An aspartate on one of the helices of the target, a bacterial MoaD/ThiS family protein, placed a negative charge among the leucines of the site addressed by a nanobody. All structures and outcomes described here were computed, and none was tested at the bench.

Target sequence: MARVKVKTFSVIRDALGADVVEVEVESPGTVGSVLDALLLKYGTALKEKIWDPEAGEMAPFLMRLNDEIIRSKFDMDRSIQDGDQIAIIFPIGGG

Starting nanobody: EVQLVESGGGLVQAGGSLRLSCVASGIILSENYVAWYRQPPGNERDWVATIYRESLHYADSVKGRFTVSRDNAKNTLYLQMNSLEPEDTATYYCWDLFRIIWGQGTLVTVSS

Residues are numbered sequentially along each chain, without an antibody numbering scheme. In the starting model the aspartate, Asp36, was hydrogen bonded to the binder's Tyr37 and Trp95. Leu97, Phe98 and Ile100 of CDR3 lay against a largely nonpolar surface that included the target's Leu35, Leu39, Trp51, Met58 and Met76, while CDR2 approached its Asp77.

With Y33K and Y58L engineered into the binder, the target was predicted to find it a far looser partner. Tyr33, in CDR1, had hydrogen bonded to the target's Thr30 and rested on Gly32 and Met76, whereas Tyr58, in CDR2, only grazed Pro28. The mutant could not be placed reliably, and the effects of the two substitutions could not be separated.

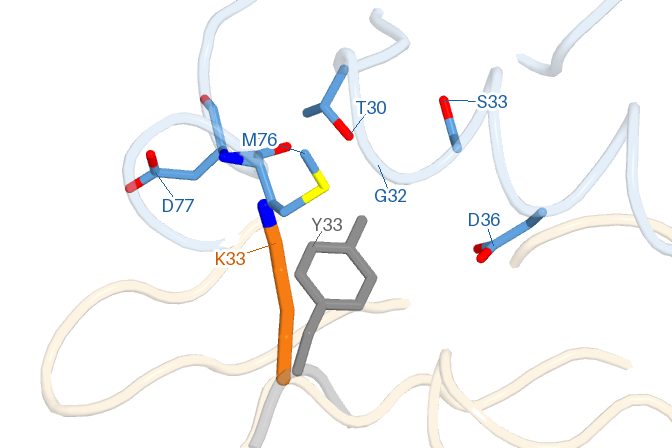
Y33K overlaid on the earlier pose near Thr30, Gly32 and Asp36, with the old side chain gray, the new one orange and target residues blue. The close-ups each come from a single predicted structure, whose polar contacts are dashed; some don't hold up in repeat predictions, and the text doesn't count them.

In the Y58H mutant, the binder's modelled hold on the target was stronger. Histidine brushed the target's Pro28 as lightly as tyrosine had, so the local contacts did not explain the gain. Elsewhere, the binder's Arg53 acquired a hydrogen bond to the backbone of Phe74, and its Asp46 stopped pressing on Glu26, perhaps easing a repulsion between like charges. This became the best design so far.

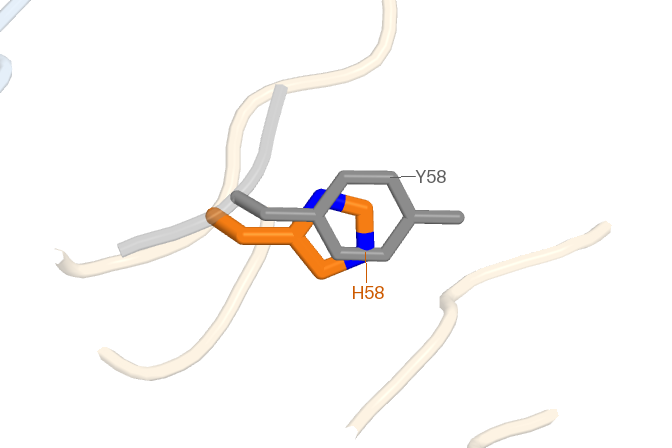
Y58H, with no target residue near enough to be drawn.

For Y52E with I100W, predicted binding fell far below that of the best design so far. Tyr52, in CDR2, had bonded to the backbone of the target's Lys73 and lain against Phe74, Met76 and Asp77; Ile100 had fitted among Leu39, Lys47, Ile50 and Trp51. No dependable complex emerged. Glutamate may have been repelled by Asp77, or tryptophan may have been too large for the space.

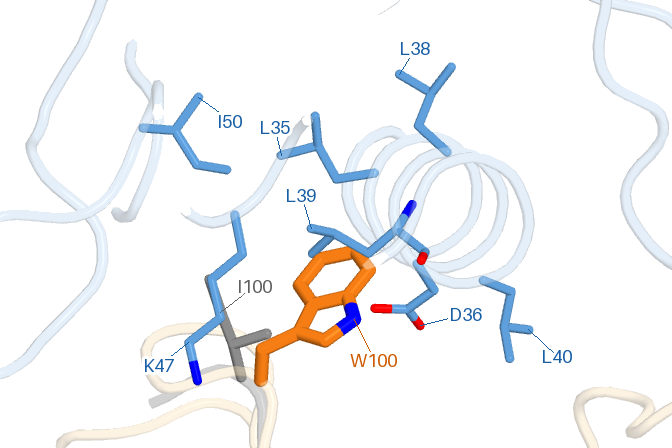
I100W overlaid on the earlier pose near the target's Leu39, Lys47 and Ile50.

Combining L97F with I100V was expected to give the target a much looser partner, and left the binding arrangement uncertain. Both positions stayed hydrophobic, but a ring replaced the leucine touching the target's Leu35, and the side chain beside Ile50 and Trp51 lost a carbon. Shape therefore seemed to matter at one or both positions.

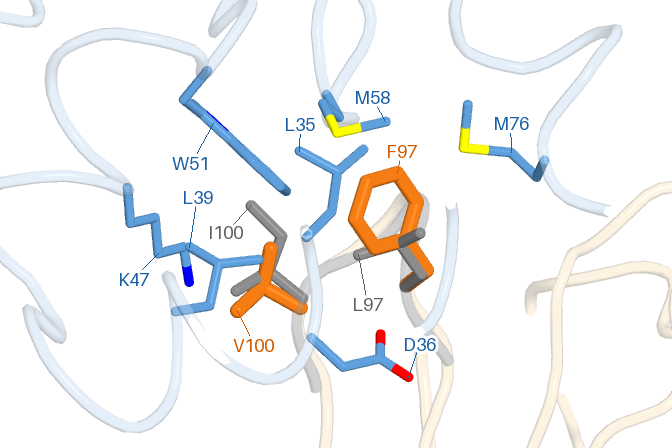
L97F and I100V overlaid on the earlier pose near the target's Leu35, Trp51 and Met58.

With L97Y alone, the computed hold was far weaker. The model no longer settled on a position for the binder, which suggested that the space beside the target's Leu35 suited a branched aliphatic side chain better than a long, rigid ring with a polar tip.

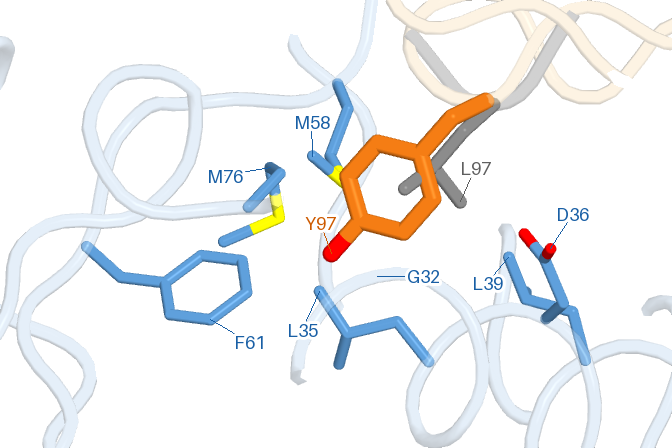
L97Y overlaid on the earlier pose near the target's Leu35, Met58 and Met76.

The result for H57L with F98E was a large loss in predicted binding, with no trustworthy interface. His57, in CDR2, had touched the target's Thr30. Phe98 had formed a backbone-to-backbone hydrogen bond with Met58 and lain against that residue, Lys73 and Met76. A carboxylate would be costly to bury between methionines, although the change at 57 may also have contributed.

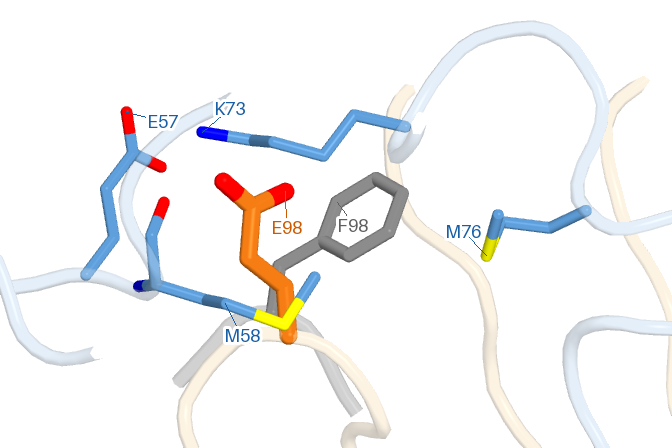
F98E overlaid on the earlier pose near the target's Met58, Lys73 and Met76.

When Y33F and L97Y were introduced together, the target was predicted to find the binder a far looser partner. Phenylalanine lacked the hydroxyl of Tyr33, which had bonded to the target's Thr30 and the backbone of Ser33. However, tyrosine beside Leu35 had already unsettled the complex by itself, so the similar uncertainty here said little about position 33.

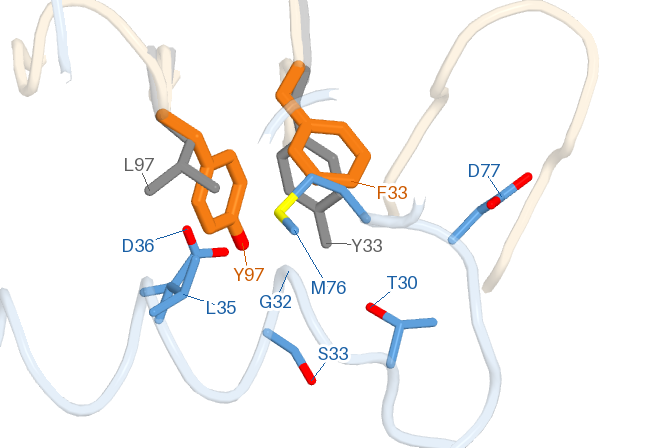
L97Y and Y33F overlaid on the earlier pose near the target's Thr30, Ser33 and Leu35.

In the mutant carrying Y33N and L97V, the modelled hold was much weaker, and no clear docking was found. Both side chains were shortened. Asparagine may have covered less of the target's Gly32 and Met76, and valine may have fallen short of Leu35, but neither was examined alone.

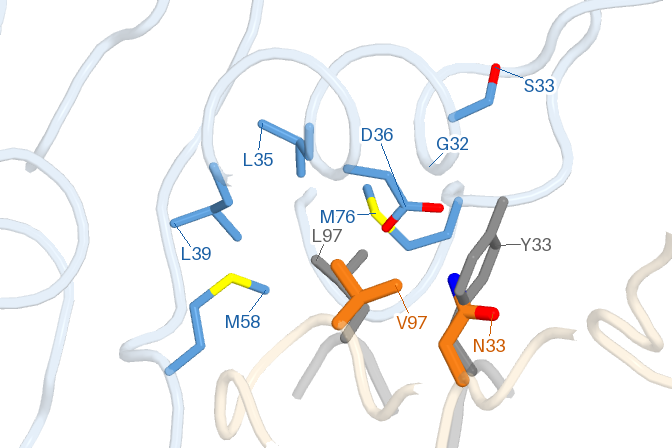
L97V and Y33N overlaid on the earlier pose near the target's Gly32, Leu35 and Met76.

Predicted binding for W95K showed a large loss relative to the best design so far. Trp95, in CDR3, had hydrogen bonded to the target's Asp36 while lying against both it and Leu39. Lysine could in principle pair with the aspartate, yet the binder's placement became unreliable, suggesting that a flexible charged chain could not replace the broad indole ring.

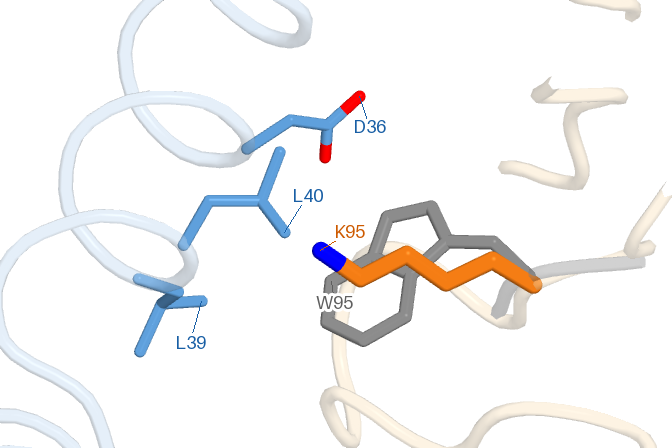
W95K overlaid on the earlier pose near the target's Asp36, Leu39 and Leu40.

Y52G was expected to make the binder a far looser partner. Glycine left no side chain to bond with the backbone of the target's Lys73 or to cover Phe74, Met76 and Asp77, and the resulting complex was poorly defined. Lost packing, a more flexible CDR2, or both were plausible causes.

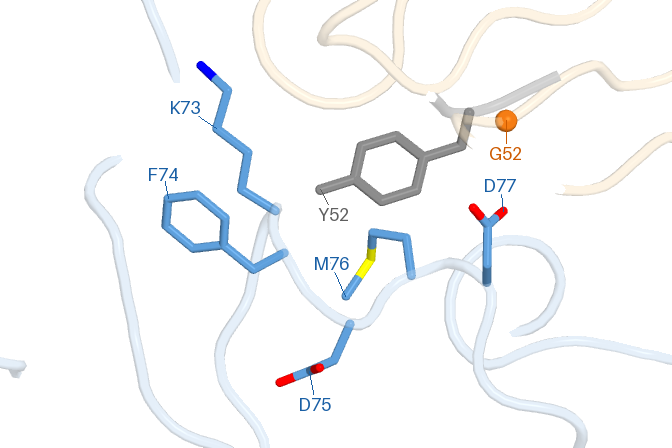
Y52G near the target's Lys73, Phe74, Met76 and Asp77.

In the Y33R mutant, the binder's predicted hold was stronger. Arginine gave up the tyrosine's contacts with the target's Thr30, Ser33 and Met76, but stayed against Gly32, bonded to its backbone and formed a salt bridge with Asp36. The binder's Tyr37 lost its bond to Asp36, while Arg53 paired with Asp77 and Ile100 reached Met58. Since lysine had fared badly here, albeit alongside Y58L, the reach and multiple hydrogen bond donors of arginine may have mattered as well as its charge. Arg33 joined His58 in the best design so far.

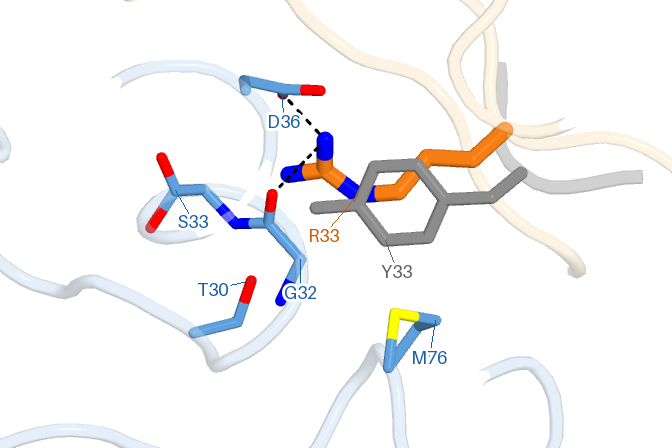
Y33R near the target's Thr30, Gly32 and Asp36.

For W95M, the computed result was a large loss in binding, without a credible complex. Methionine offered a nonpolar surface for the target's Leu39 but could not reproduce the tryptophan's hydrogen bond to Asp36. Taken with W95K, this implied that the position needed a ring and a donor together.

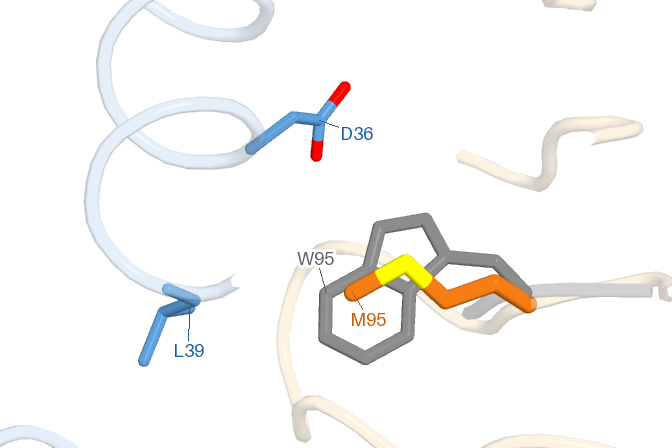
W95M overlaid on the earlier pose near the target's Asp36 and Leu39.

With A59Y and W95L, the target was predicted to find the binder a much looser partner, of uncertain orientation. Ala59, in CDR2, had made only glancing contact with the target's Glu26. Leucine at 95, like methionine, had neither a ring nor a donor for Asp36, which could account for the loss, though the added tyrosine was not tested separately.

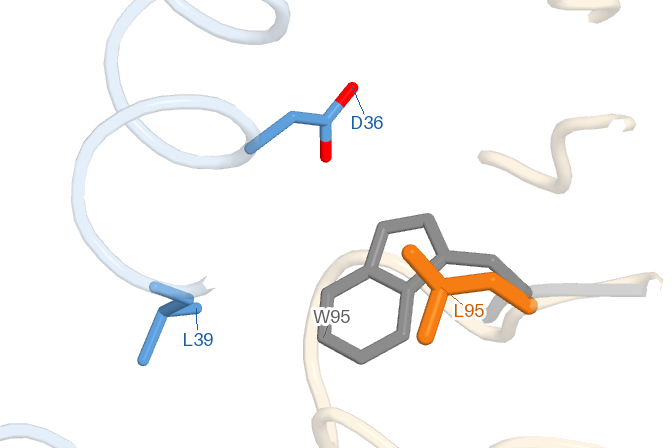
W95L overlaid on the earlier pose near the target's Asp36 and Leu39.

In the mutant combining Y52I and R53S, the modelled hold was stronger. Ile52 stayed against the target's Asp77 but lost the tyrosine's contacts with Lys73 and Met76, and Ser53 gave up the salt bridge to Asp77 without finding a lasting partner. Elsewhere, the binder's Tyr37 regained its bond to Asp36 and Trp47 settled on Pro28. Arg33 lost its bond to Gly32, and the binder's Asp60 lost both a backbone bond and a like-charge encounter with Glu26. The gain may have come from this resettling of the interface, and could not be credited to either substitution alone. Both were carried forward.

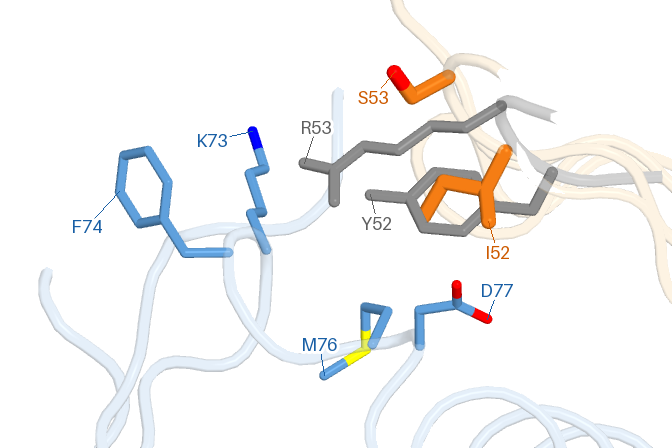
Y52I and R53S near the target's Lys73, Met76 and Asp77.

Binding predicted for F98V was far below that of the best design so far, and the complex was unresolved. Valine could in principle keep the backbone bond to the target's Met58, so the likelier cause was the loss of the ring that had spanned Lys73 and Met76.

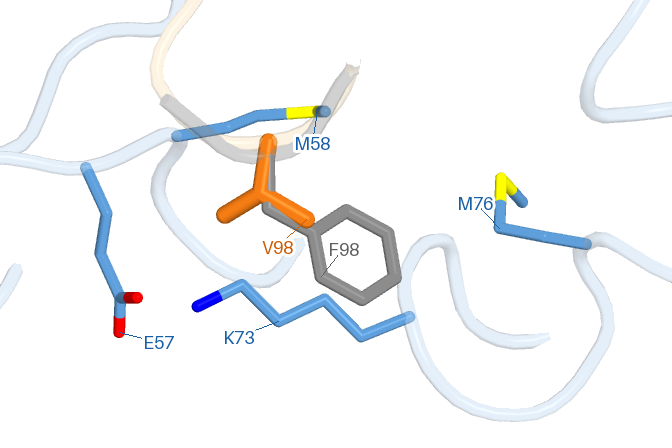
F98V overlaid on the earlier pose near the target's Met58, Lys73 and Met76.

I100L was expected to leave the target with a far looser partner. Ile100 had nestled among the target's Leu39, Lys47, Ile50, Trp51 and Met58, with a backbone hydrogen bond to Lys47. Leucine is the same size but branches one carbon farther out, and that difference left the binder's position in doubt, pointing to a closely fitted pocket.

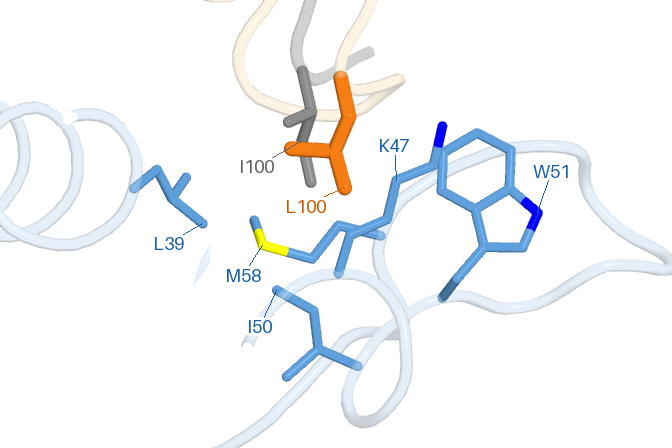
I100L near the target's Leu39, Lys47, Ile50, Trp51 and Met58.

With L97E and R99F, the computed hold was much weaker and no reliable arrangement remained. Glutamate put a charge where leucine had touched the target's Leu35, Met58 and Met76, and phenylalanine removed the salt bridge from the binder's Arg99 to Glu57. Either mismatch might have sufficed.

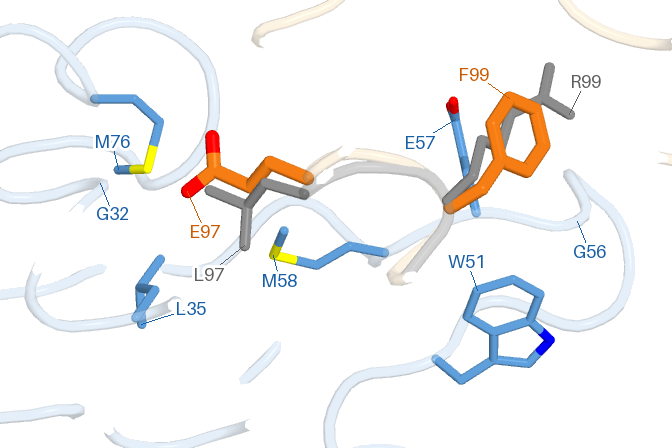
L97E and R99F overlaid on the earlier pose near the target's Leu35, Glu57 and Met58.

For R33D with F98Y, the result was a large loss in predicted binding, with no well-supported complex. Aspartate replaced the salt bridge to the target's Asp36 with a likely repulsion, while tyrosine added a hydroxyl to the ring lying against Lys73 and Met76. The charge reversal was the more obvious explanation, but it was not isolated.

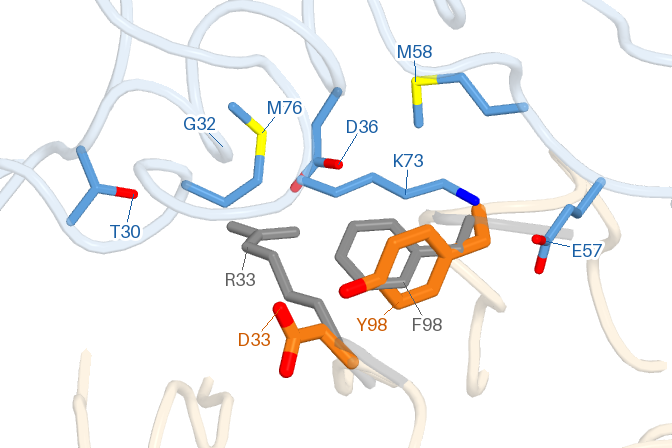
F98Y and R33D overlaid on the earlier pose near the target's Asp36, Lys73 and Met76.

The best design overall carried Y33R, Y52I, R53S and Y58H. Its predicted binding was far better than that of the starting nanobody, and its interface was modelled with confidence.

Final sequence: EVQLVESGGGLVQAGGSLRLSCVASGIILSENRVAWYRQPPGNERDWVATIISESLHHADSVKGRFTVSRDNAKNTLYLQMNSLEPEDTATYYCWDLFRIIWGQGTLVTVSS

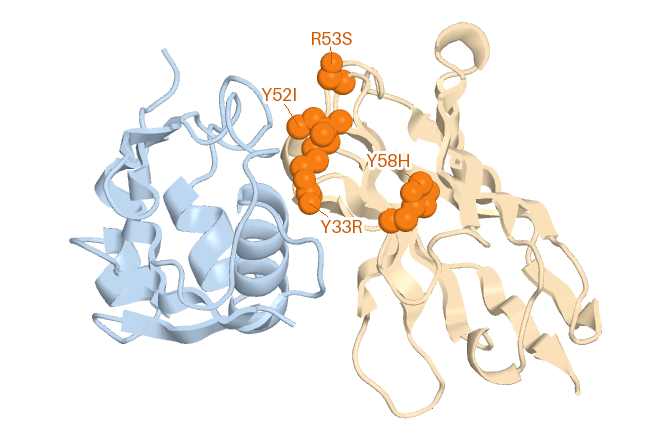
The final complex, with the target pale blue, the binder pale orange and side chains that differ from the start as orange spheres.

The predictions favored a binder that surrounded the target's Asp36 with arginine at 33, tyrosine at 37 and tryptophan at 95, and that met the neighboring nonpolar surface with precisely shaped CDR3 side chains: leucine at 97, phenylalanine at 98 and isoleucine at 100. In the preferred model, the binder's Arg99 paired with Glu57, its Ser55 and His57 bonded to Asp77, and framework residues Arg45 and Trp102 covered Leu40. CDR2 offered more latitude, accepting histidine at 58 and isoleucine at 52 together with serine at 53. The predictions argued against glycine at 52, against replacing Trp95, and against reshaping the hydrophobic CDR3 residues, even conservatively. Acidic side chains facing the target's aspartates or its nonpolar patch also appeared best avoided, although these were only examined in paired substitutions.